The surface covered by the binder was a mostly helical, largely hydrophobic face of a DUF3307 domain-containing protein from candidate-phyla bacteria. All structures and binding effects described here were computed, not measured.

Target sequence: MNLFISMVLGHFVADYLFQTKQMALGKGRQTSKGWSYCLAHCVIYMLTVALFSCRFDPMFLALVFASHFFIDRWSLAETWLKMIGGRTLEGAYESKEKYREFDIAFSAIVYTVADNTLHLLLLWLIVRFI

Starting binder, a 92-residue minibinder: GKTLSIKEVFKLNEAFKKAVAELAKEDDDPEGGKELLDYLNESSAQAIVIAYLIFKGLLSEEDKKDLKEAFDEIYKDDDSEDKKFYKKLLDQ

The two are predicted to dock like this:
Amino acid sequence: MNLFISMVLGHFVADYLFQTKQMALGKGRQTSKGWSYCLAHCVIYMLTVALFSCRFDPMFLALVFASHFFIDRWSLAETWLKMIGGRTLEGAYESKEKYREFDIAFSAIVYTVADNTLHLLLLWLIVRFI
Amino acid sequence: GKTLSIKEVFKLNEAFKKAVAELAKEDDDPEGGKELLDYLNESSAQAIVIAYLIFKGLLSEEDKKDLKEAFDEIYKDDDSEDKKFYKKLLDQ
């Protein structure tokens, strides 16, 4: 089994089949509850990726955990989109444009794709590093 | 570096669950603490079942045994229909 493909399967299982709305919304907040939600989600993410990869060395586990933790804790996909002047949900929500509702929907798609792109890029880099 | 067994990884997960329970007491939010523990138990158990079903032909007998033992530890005090269903899947 290709290691990266197994990691990608684990990524989607953990982020989309296990992650609840409460966990997804809570893990980025700058509160003790936000930290707890993010840690819990990232432990499950690490476990799932490790099981799908059949790989349990401490360096692999640490890299998978850290790569996901920082992106989720501080919403780095959103930060990246803001820095390059890309689409953001905030900008679309505040828009007065005629097709505002379409812009909101498309911004959510862009964020989702950007977030997954960042996660998968870091998983790919982990494969290259180890 | 030395690799961890599946048994060792799930022992670390049990230690993390204990830490979450202590944080919940300090956070003065017992419903939040229960929610986190339920998420950790449910998701860990589901990850075990899914990985077992997908990869059982590739897993060693030791790995299969470790997964079943980890599942039993997670659900040791649970007698729900969900546990019974998952247990049947692990016996295939």
């Amino acid at each position: 089994m290709n290691l990266f493909i197994s990691m990608v399967l684990g990524h989607f299982v953990a982020d989309y089949l296990f992650q609840t709305k409460q966990m997804a919304l809570g893990k980025g907040r700058q509160t003790s509850k936000g930290w707890s939600y993010c840690l819990a989600h990232c432990v499950i993410y690490m476990l799932t990726v490790a099981l799908f990869s059949c790989r349990f060395d401490p360096m692999f586990l640490a890299l998978v955990f850290a790569s996901h933790f920082f992106i989720d804790r501080w919403s780095l996909a959103e930060t990246w989109l803001k820095m390059i002047g890309g689409r953001t949900l905030e900008g679309a929500y505040e828009s007065k444009e005629k097709y505002r509702e379409f812009d909101i929907a498309f911004s959510a798609i862009v964020y989702t794709v950007a977030d997954n792109t960042l996660h998968l890029l870091l998983l790919w880099l982990i494969v290259r590093f180890i | 570096g030395k690799t961890l067994s599946i048994k060792e990884v799930f022992k670390l997960n049990e230690a993390f669950k204990k830490a979450v329970a202590e944080l919940a007491k300090e956070d003065d939010d017992p419903e939040g603490g229960k929610e986190l523990l339920d998420y950790l138990n449910e998701s860990s158990a589901q990850a075990i079942v899914i990985a077992y079903l997908i990869f059982k032909g590739l897993l060693s007998e030791e790995d299969k045994k470790d997964l079943k033992e980890a599942f039993d530890e997670i659900y040791k005090d649970d007698d729900s229909e969900d546990k019974k269903f998952y247990k049947k899947l692990l016996d295939q």

The binder's first two helices lay across the target's Phe18, Ile44, Leu47, Leu51 and Phe52. Its N-terminal loop met the target's Phe56 and Asp57, while the loop between the helices reached the target's Lys33. Each design was made from, and compared with, the best one so far, called the template. All replacements were in the binder.

## Design 1: Thr3→Tyr

Thr3, in the N-terminal loop, rested against the target's Asp57 and hydrogen-bonded to its backbone. With tyrosine there, the design was expected to be a much weaker binder. It could not be placed reliably on the target. A large ring may be unable to reproduce threonine's short-range backbone contact.

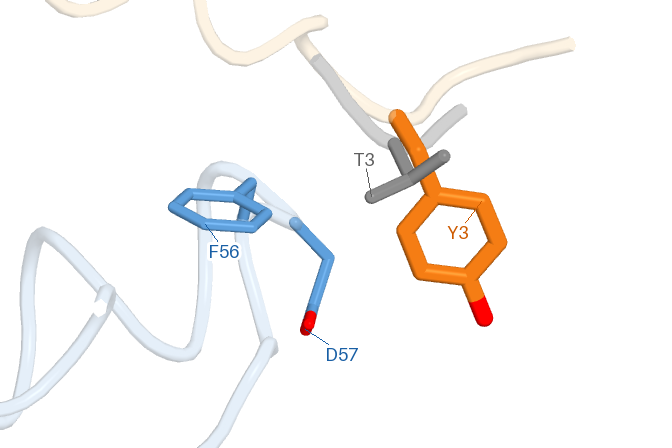
Thr3→Tyr beside the target's Phe56 and Asp57, with the old side chain in gray, the new one in orange and target residues in blue. Throughout, dashed lines are the polar contacts of just the one model drawn; only those that persist from model to model count as bonds in the text.

## Design 2: Asn13→His

Asn13, in the first helix, lay against the target's Leu47. Histidine was expected to make a stronger binder, and this design became the template. The ring only grazed the target's Val43, Ile44 and Leu47. It may suit that greasy patch better than an amide does, but such light contacts did not explain the gain.

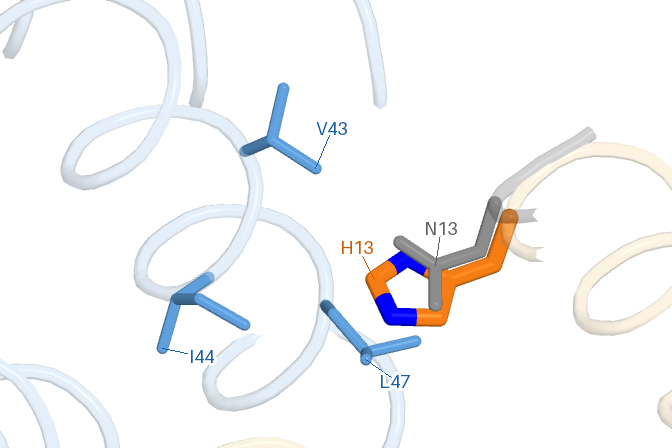
Asn13→His with the target's Val43, Ile44 and Leu47.

## Design 3: Tyr39→Thr + Gln46→Ala

In the second helix, Tyr39 touched the target's Met23, Ala40, His41 and Ile44 and hydrogen-bonded to His41, while Gln46 lay on the target's Phe18. A much weaker binder was expected from the pair. Ala46 still met Phe18, but Thr39 reached only the target's Thr20 and Met23. Losing the ring's broad coverage was a plausible cause, though neither replacement was tested alone.

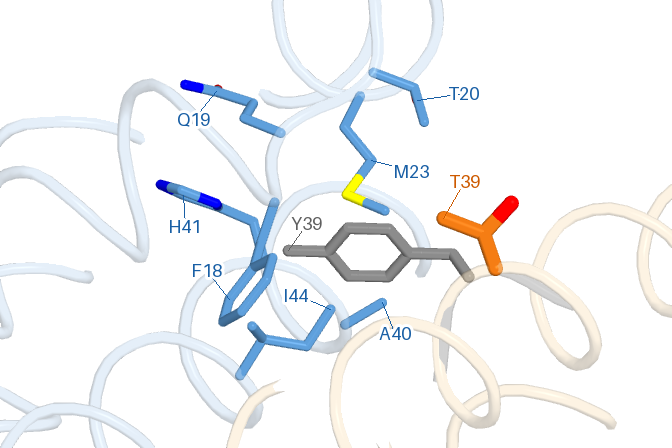
Tyr39→Thr among the target's Thr20, Met23, Ala40, His41 and Ile44.

## Design 4: Thr3→Leu + Phe16→Ala

Thr3 held the target's Asp57, and Phe16, in the first helix, covered the target's Leu39, Ala40 and Val43. This design was expected to be a far weaker binder. It settled in a different position, with Leu3 against the target's Pro58 and Leu61 and Ala16 against its Ile44. The main-chain hydrogen bond to the target's Phe56 passed from binder Leu4 to Leu3, and binder Asp29 lost its salt bridge to the target's Lys33. Either replacement could have caused the slip.

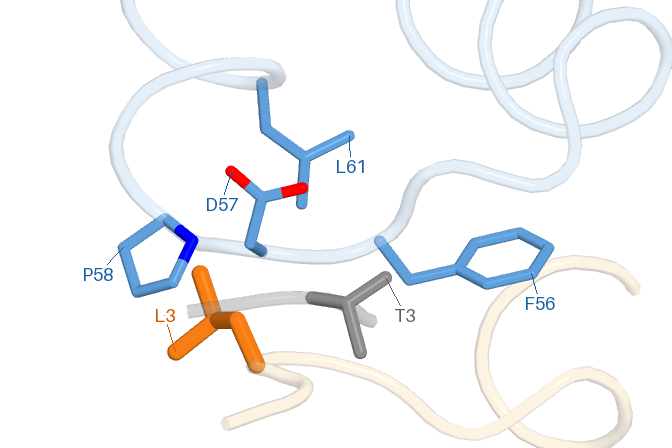
Thr3→Leu near the target's Phe56, Asp57, Pro58 and Leu61, with the template overlaid on the new pose.

## Design 5: Tyr39→Met

This time Tyr39, which spanned the target's Met23, Ala40, His41 and Ile44, was replaced alone. The expectation was a much weaker binder, and no dependable bound arrangement emerged. Methionine is hydrophobic but flexible, so this result and design 3 together suggested that the site favored a broad, rigid ring.

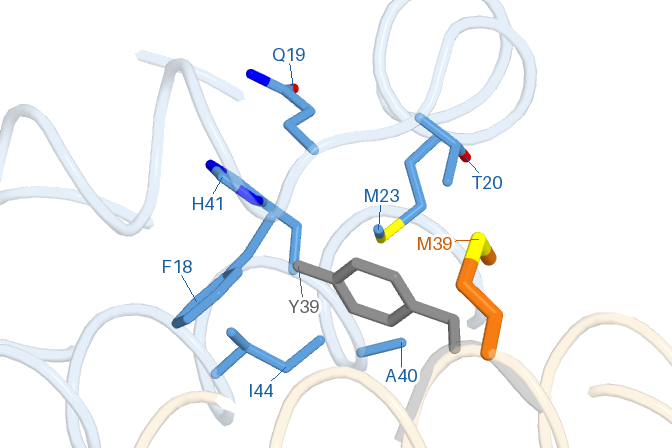
Tyr39→Met with the target's Phe18, Met23, Ala40, His41 and Ile44.

## Design 6: Phe55→Asp

Phe55, late in the second helix, leaned on the target's Phe52. Aspartate was expected to give a far weaker binder. The complex could not be modelled with any certainty. A likely reason was the cost of stripping water from a negative charge beside nonpolar target side chains.

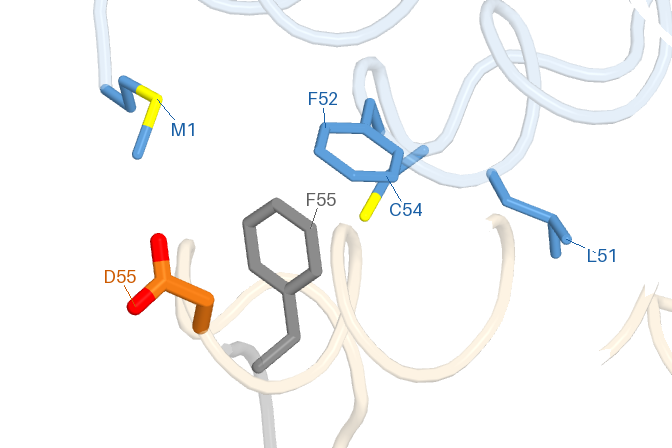
Phe55→Asp overlaid on the template's pose, near the target's Met1, Leu51, Phe52 and Cys54.

## Design 7: Ser43→Leu

Ser43, in the second helix, sat against the target's Phe18 and Ile44. The leucine version was expected to be a much weaker binder. Leu43 met the same partners, but binder Leu36 lost the target's Met23 and binder Glu35 lost its hydrogen bond to the target's Tyr37. Despite the hydrophobic surroundings, the extra bulk probably disturbed the seating of the helix.

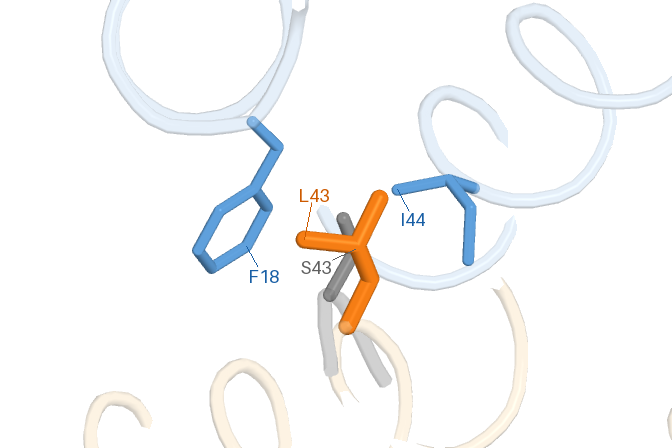
Ser43→Leu against the target's Phe18 and Ile44.

## Design 8: Glu35→Leu

Glu35, early in the second helix, hydrogen-bonded to the target's Tyr37. Replacing it yielded a design expected to be a much weaker binder. Leu35 found no lasting partner, and even the distant binder Thr3 let go of the target's Asp57. Leucine cannot accept a hydrogen bond from tyrosine's hydroxyl, a link that may have helped align the binder.

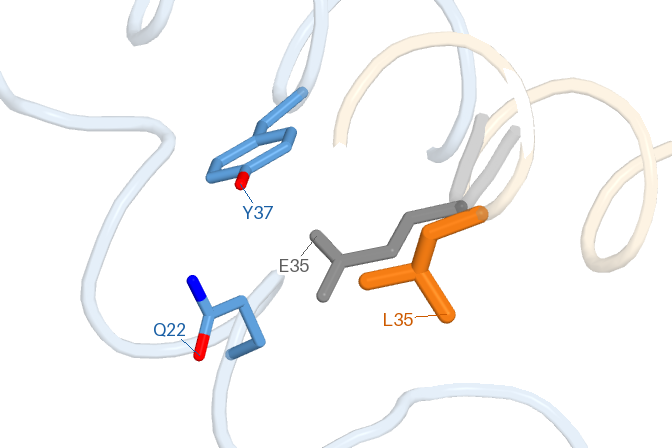
Glu35→Leu near the target's Gln22 and Tyr37.

## Design 9: Leu59→Tyr

Leu59, in the loop after the second helix, had no consistent contact with the target. With tyrosine, the design was expected to be a stronger binder, and it became the template. Tyr59 hydrogen-bonded to the backbone of the target's Leu51 and lay against its Cys54, which binder Leu58 now also touched. Tyrosine's reach and polar tip apparently extended the interface.

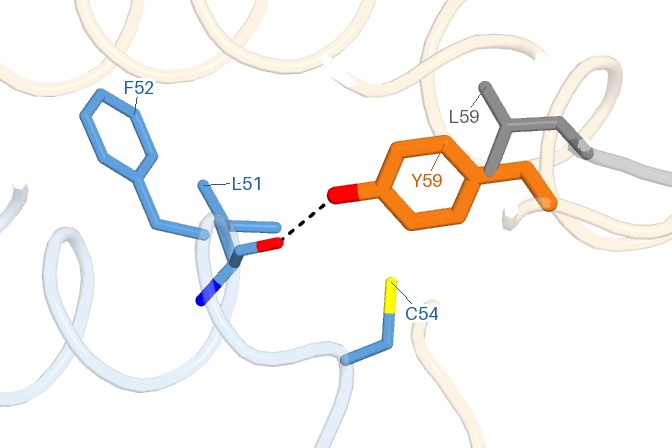
Leu59→Tyr with the target's Leu51, Phe52 and Cys54.

## Design 10: Leu23→Met

Leu23, in the first helix, only brushed the target's Ser36. Methionine was expected to leave the binder about as strong, so the template was kept. Met23 made the same glancing contact, as might be anticipated for similar side chains at the rim.

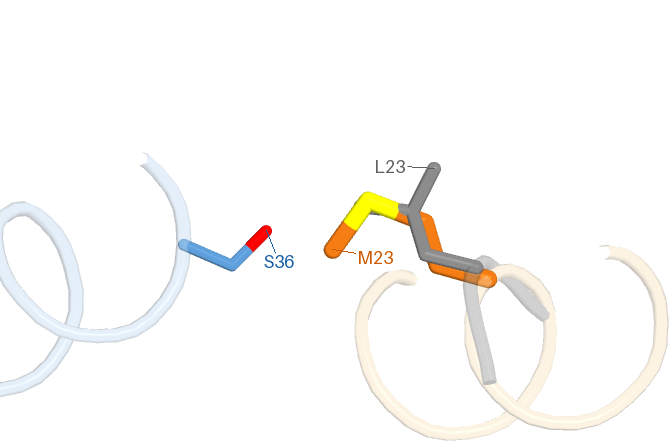
Leu23→Met beside the target's Ser36.

## Design 11: Lys2→Gln + Leu40→Gly

Lys2, at the N-terminus, skimmed the target's Asp57 and Pro58, while Leu40, in the second helix, rested on the target's Ala40 and Ile44. The pair was expected to give neither a stronger nor a weaker binder and was not retained. Gln2 stayed peripheral, and Gly40 scarcely reached Ile44. New contacts from binder Val20, Leu23 and Ala24 to the target's Ser36 may have offset the lost side chain.

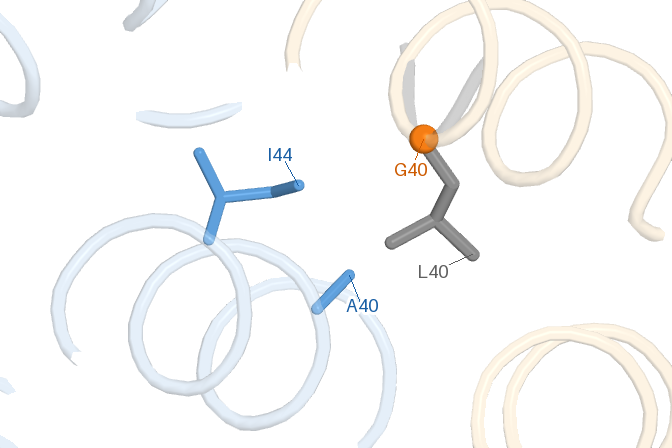
Leu40→Gly with the target's Ala40 and Ile44.

## Design 12: Asp78→Val

Asp78 lay in a loop away from the target. An equally strong binder was expected with valine, and the template stood. Val78 was also out of reach, which probably explained the lack of effect.

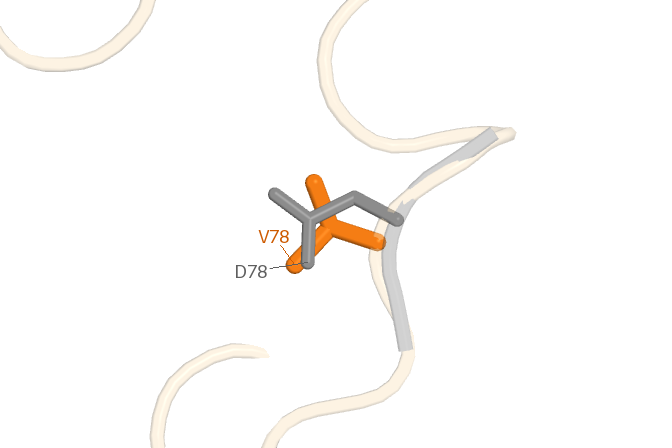
Asp78→Val, with no target residue close enough to be drawn.

## Design 13: Phe55→Met

In this template, Phe55 touched the target's Met1 and Phe52. The methionine design was expected to be a comparable binder and was not carried forward. Met55 kept both partners, suggesting that an uncharged side chain could serve here without being aromatic.

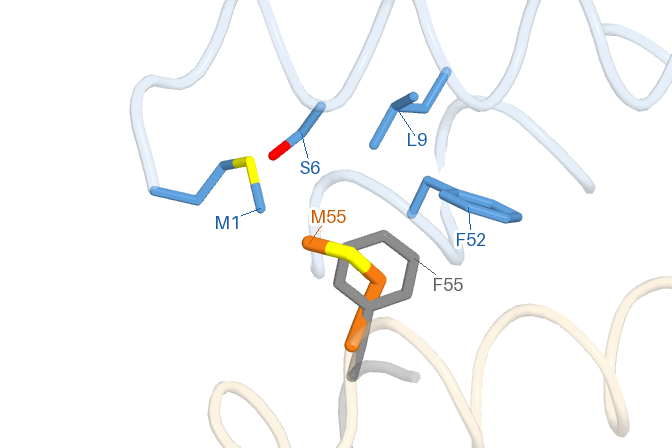
Phe55→Met among the target's Met1, Ser6, Leu9 and Phe52.

## Design 14: Gly32→Leu + Leu58→Lys

At opposite ends of the second helix, Gly32 lightly touched the target's Lys33 and Tyr37, and Leu58 met the target's Cys54. Together the replacements were expected to make a stronger binder, and both entered the template. Leu32 nestled against Lys33 and Tyr37, while Lys58 kept Cys54 and added a hydrogen bond to the target's Ser6. Either the added packing or the polar contact could have brought the gain. It came although binder Tyr39 lost its hydrogen bond to the target's His41.

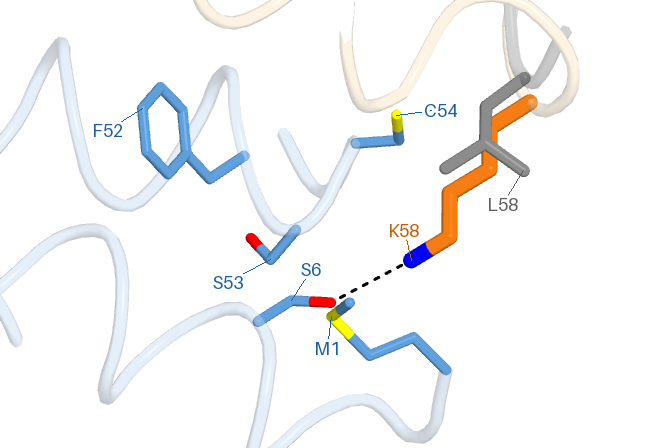
Leu58→Lys with the target's Met1, Ser6, Phe52, Ser53 and Cys54.

## Design 15: Ala24→Gly + Ala47→Phe

Ala24, in the first helix, grazed the target's Ser36, and Ala47, in the second, faced the target's Phe18. The result was expected to be a much weaker binder. Phe47 reached the target's Val13, Phe18, Ile44 and Thr48, but binder His13 and Leu23 lost contacts. The ring may have wedged the first helix away, or glycine may have loosened that helix; the effects were not separated.

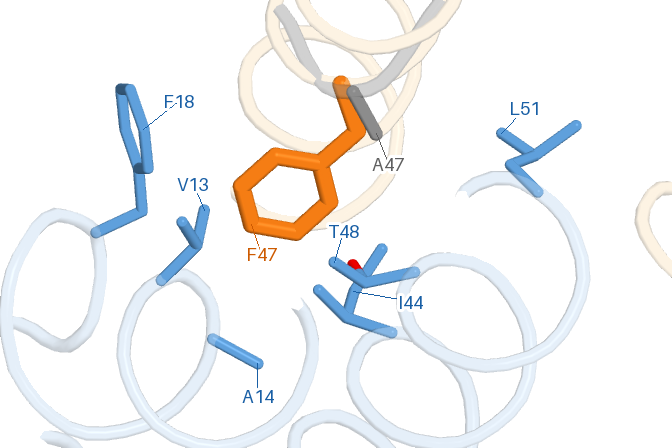
Ala47→Phe among the target's Val13, Phe18, Ile44 and Thr48.

## Design 16: Asp27→Glu

Asp27, between the first two helices, hydrogen-bonded to the target's Ser32 and touched its Lys33. Glutamate was expected to give a binder of similar strength and was not adopted. Glu27 preserved both interactions, so the loop seemed able to absorb the extra length.

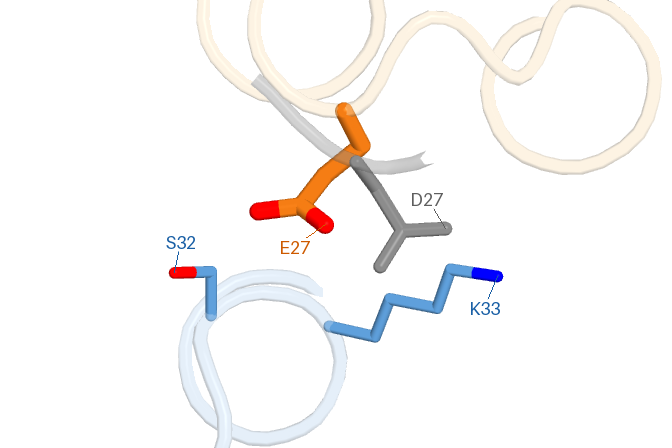
Asp27→Glu beside the target's Ser32 and Lys33.

## Design 17: Phe55→Asn

Phe55 now lay against the target's Met1, Ser6 and Phe52. With asparagine, the binder was expected to be about as strong, leaving the template unchanged. Asn55 hydrogen-bonded to the backbone of the target's Leu51 and Phe52 and touched its Cys54. A neutral amide can donate to backbone carbonyls where aspartate cannot, which may explain the contrast with design 6, although the templates also differed.

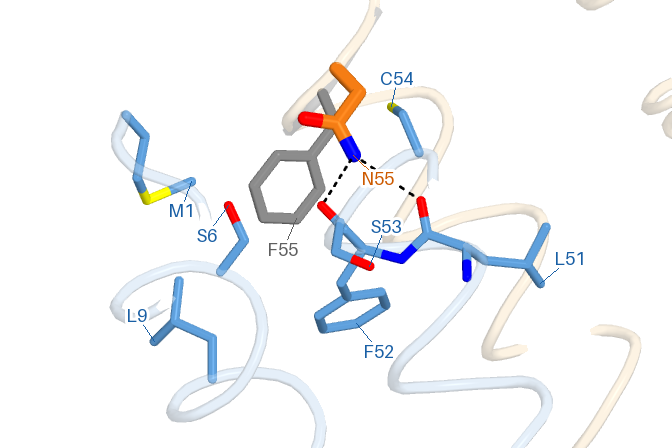
Phe55→Asn with the target's Met1, Ser6, Leu51, Phe52 and Cys54.

## Design 18: Val20→Tyr

Val20, in the first helix, sat on the target's Leu39 and Ala40. Tyrosine was expected to produce an equivalent binder and was not kept. Tyr20 traded that packing for a hydrogen bond to the backbone of the target's Ser36, apparently an even exchange.

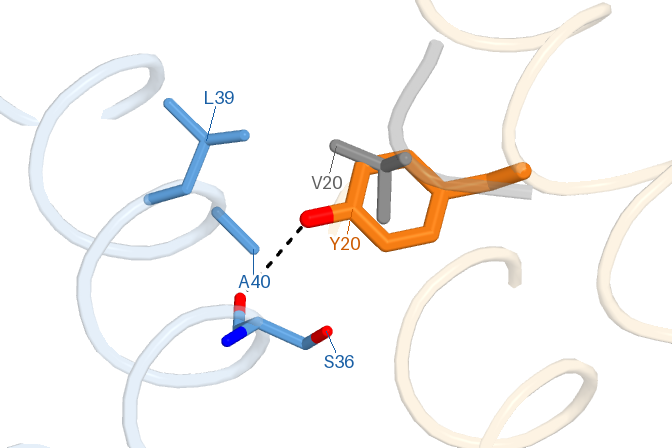
Val20→Tyr near the target's Ser36, Leu39 and Ala40, with the template overlaid on the new pose.

## What the predictions favor

Design 14 was the best overall, carrying Asn13→His, Gly32→Leu, Leu58→Lys and Leu59→Tyr. It was expected to be a much stronger binder than the starting design, and its interface was modelled with confidence.

Final binder: GKTLSIKEVFKLHEAFKKAVAELAKEDDDPELGKELLDYLNESSAQAIVIAYLIFKGKYSEEDKKDLKEAFDEIYKDDDSEDKKFYKKLLDQ

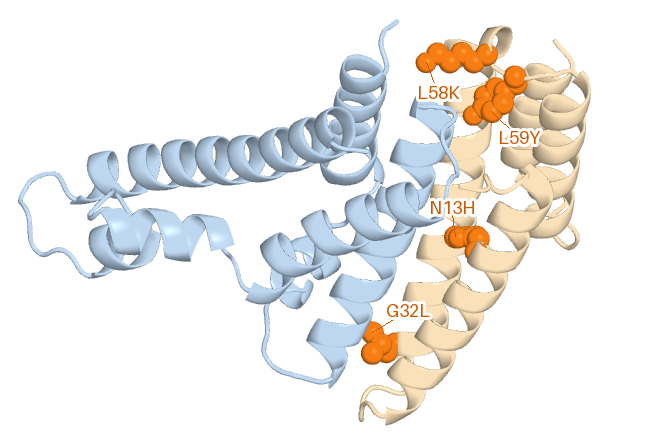
The final complex, with the target in pale blue, the binder in pale orange and the side chains that differ from the start as orange spheres.

At the center, the predictions favored binder Tyr39 spread across the target's Phe18, Met23, Ala40, His41 and Ile44, with a small residue at binder position 43 and, less certainly, at 47. Binder Phe10, His13 and Phe16 covered the target's hydrophobic run from Val43 to Leu51, though only histidine's contribution was isolated.

Toward the edges, they favored side chains able to hydrogen-bond: binder Thr3 to the backbone of the target's Asp57, binder Glu35 to the target's Tyr37, and binder Tyr59 to the backbone of the target's Leu51. Binder Leu32 and Lys58 were favored as a pair. Binder position 55 accepted phenylalanine, methionine or asparagine, and positions 20, 23, 27 and 78 tolerated the alternatives tried.

The predictions argued against bulk at binder positions 3 and 43, removal of the ring at 39, a nonpolar residue at 35 and a negative charge at 55.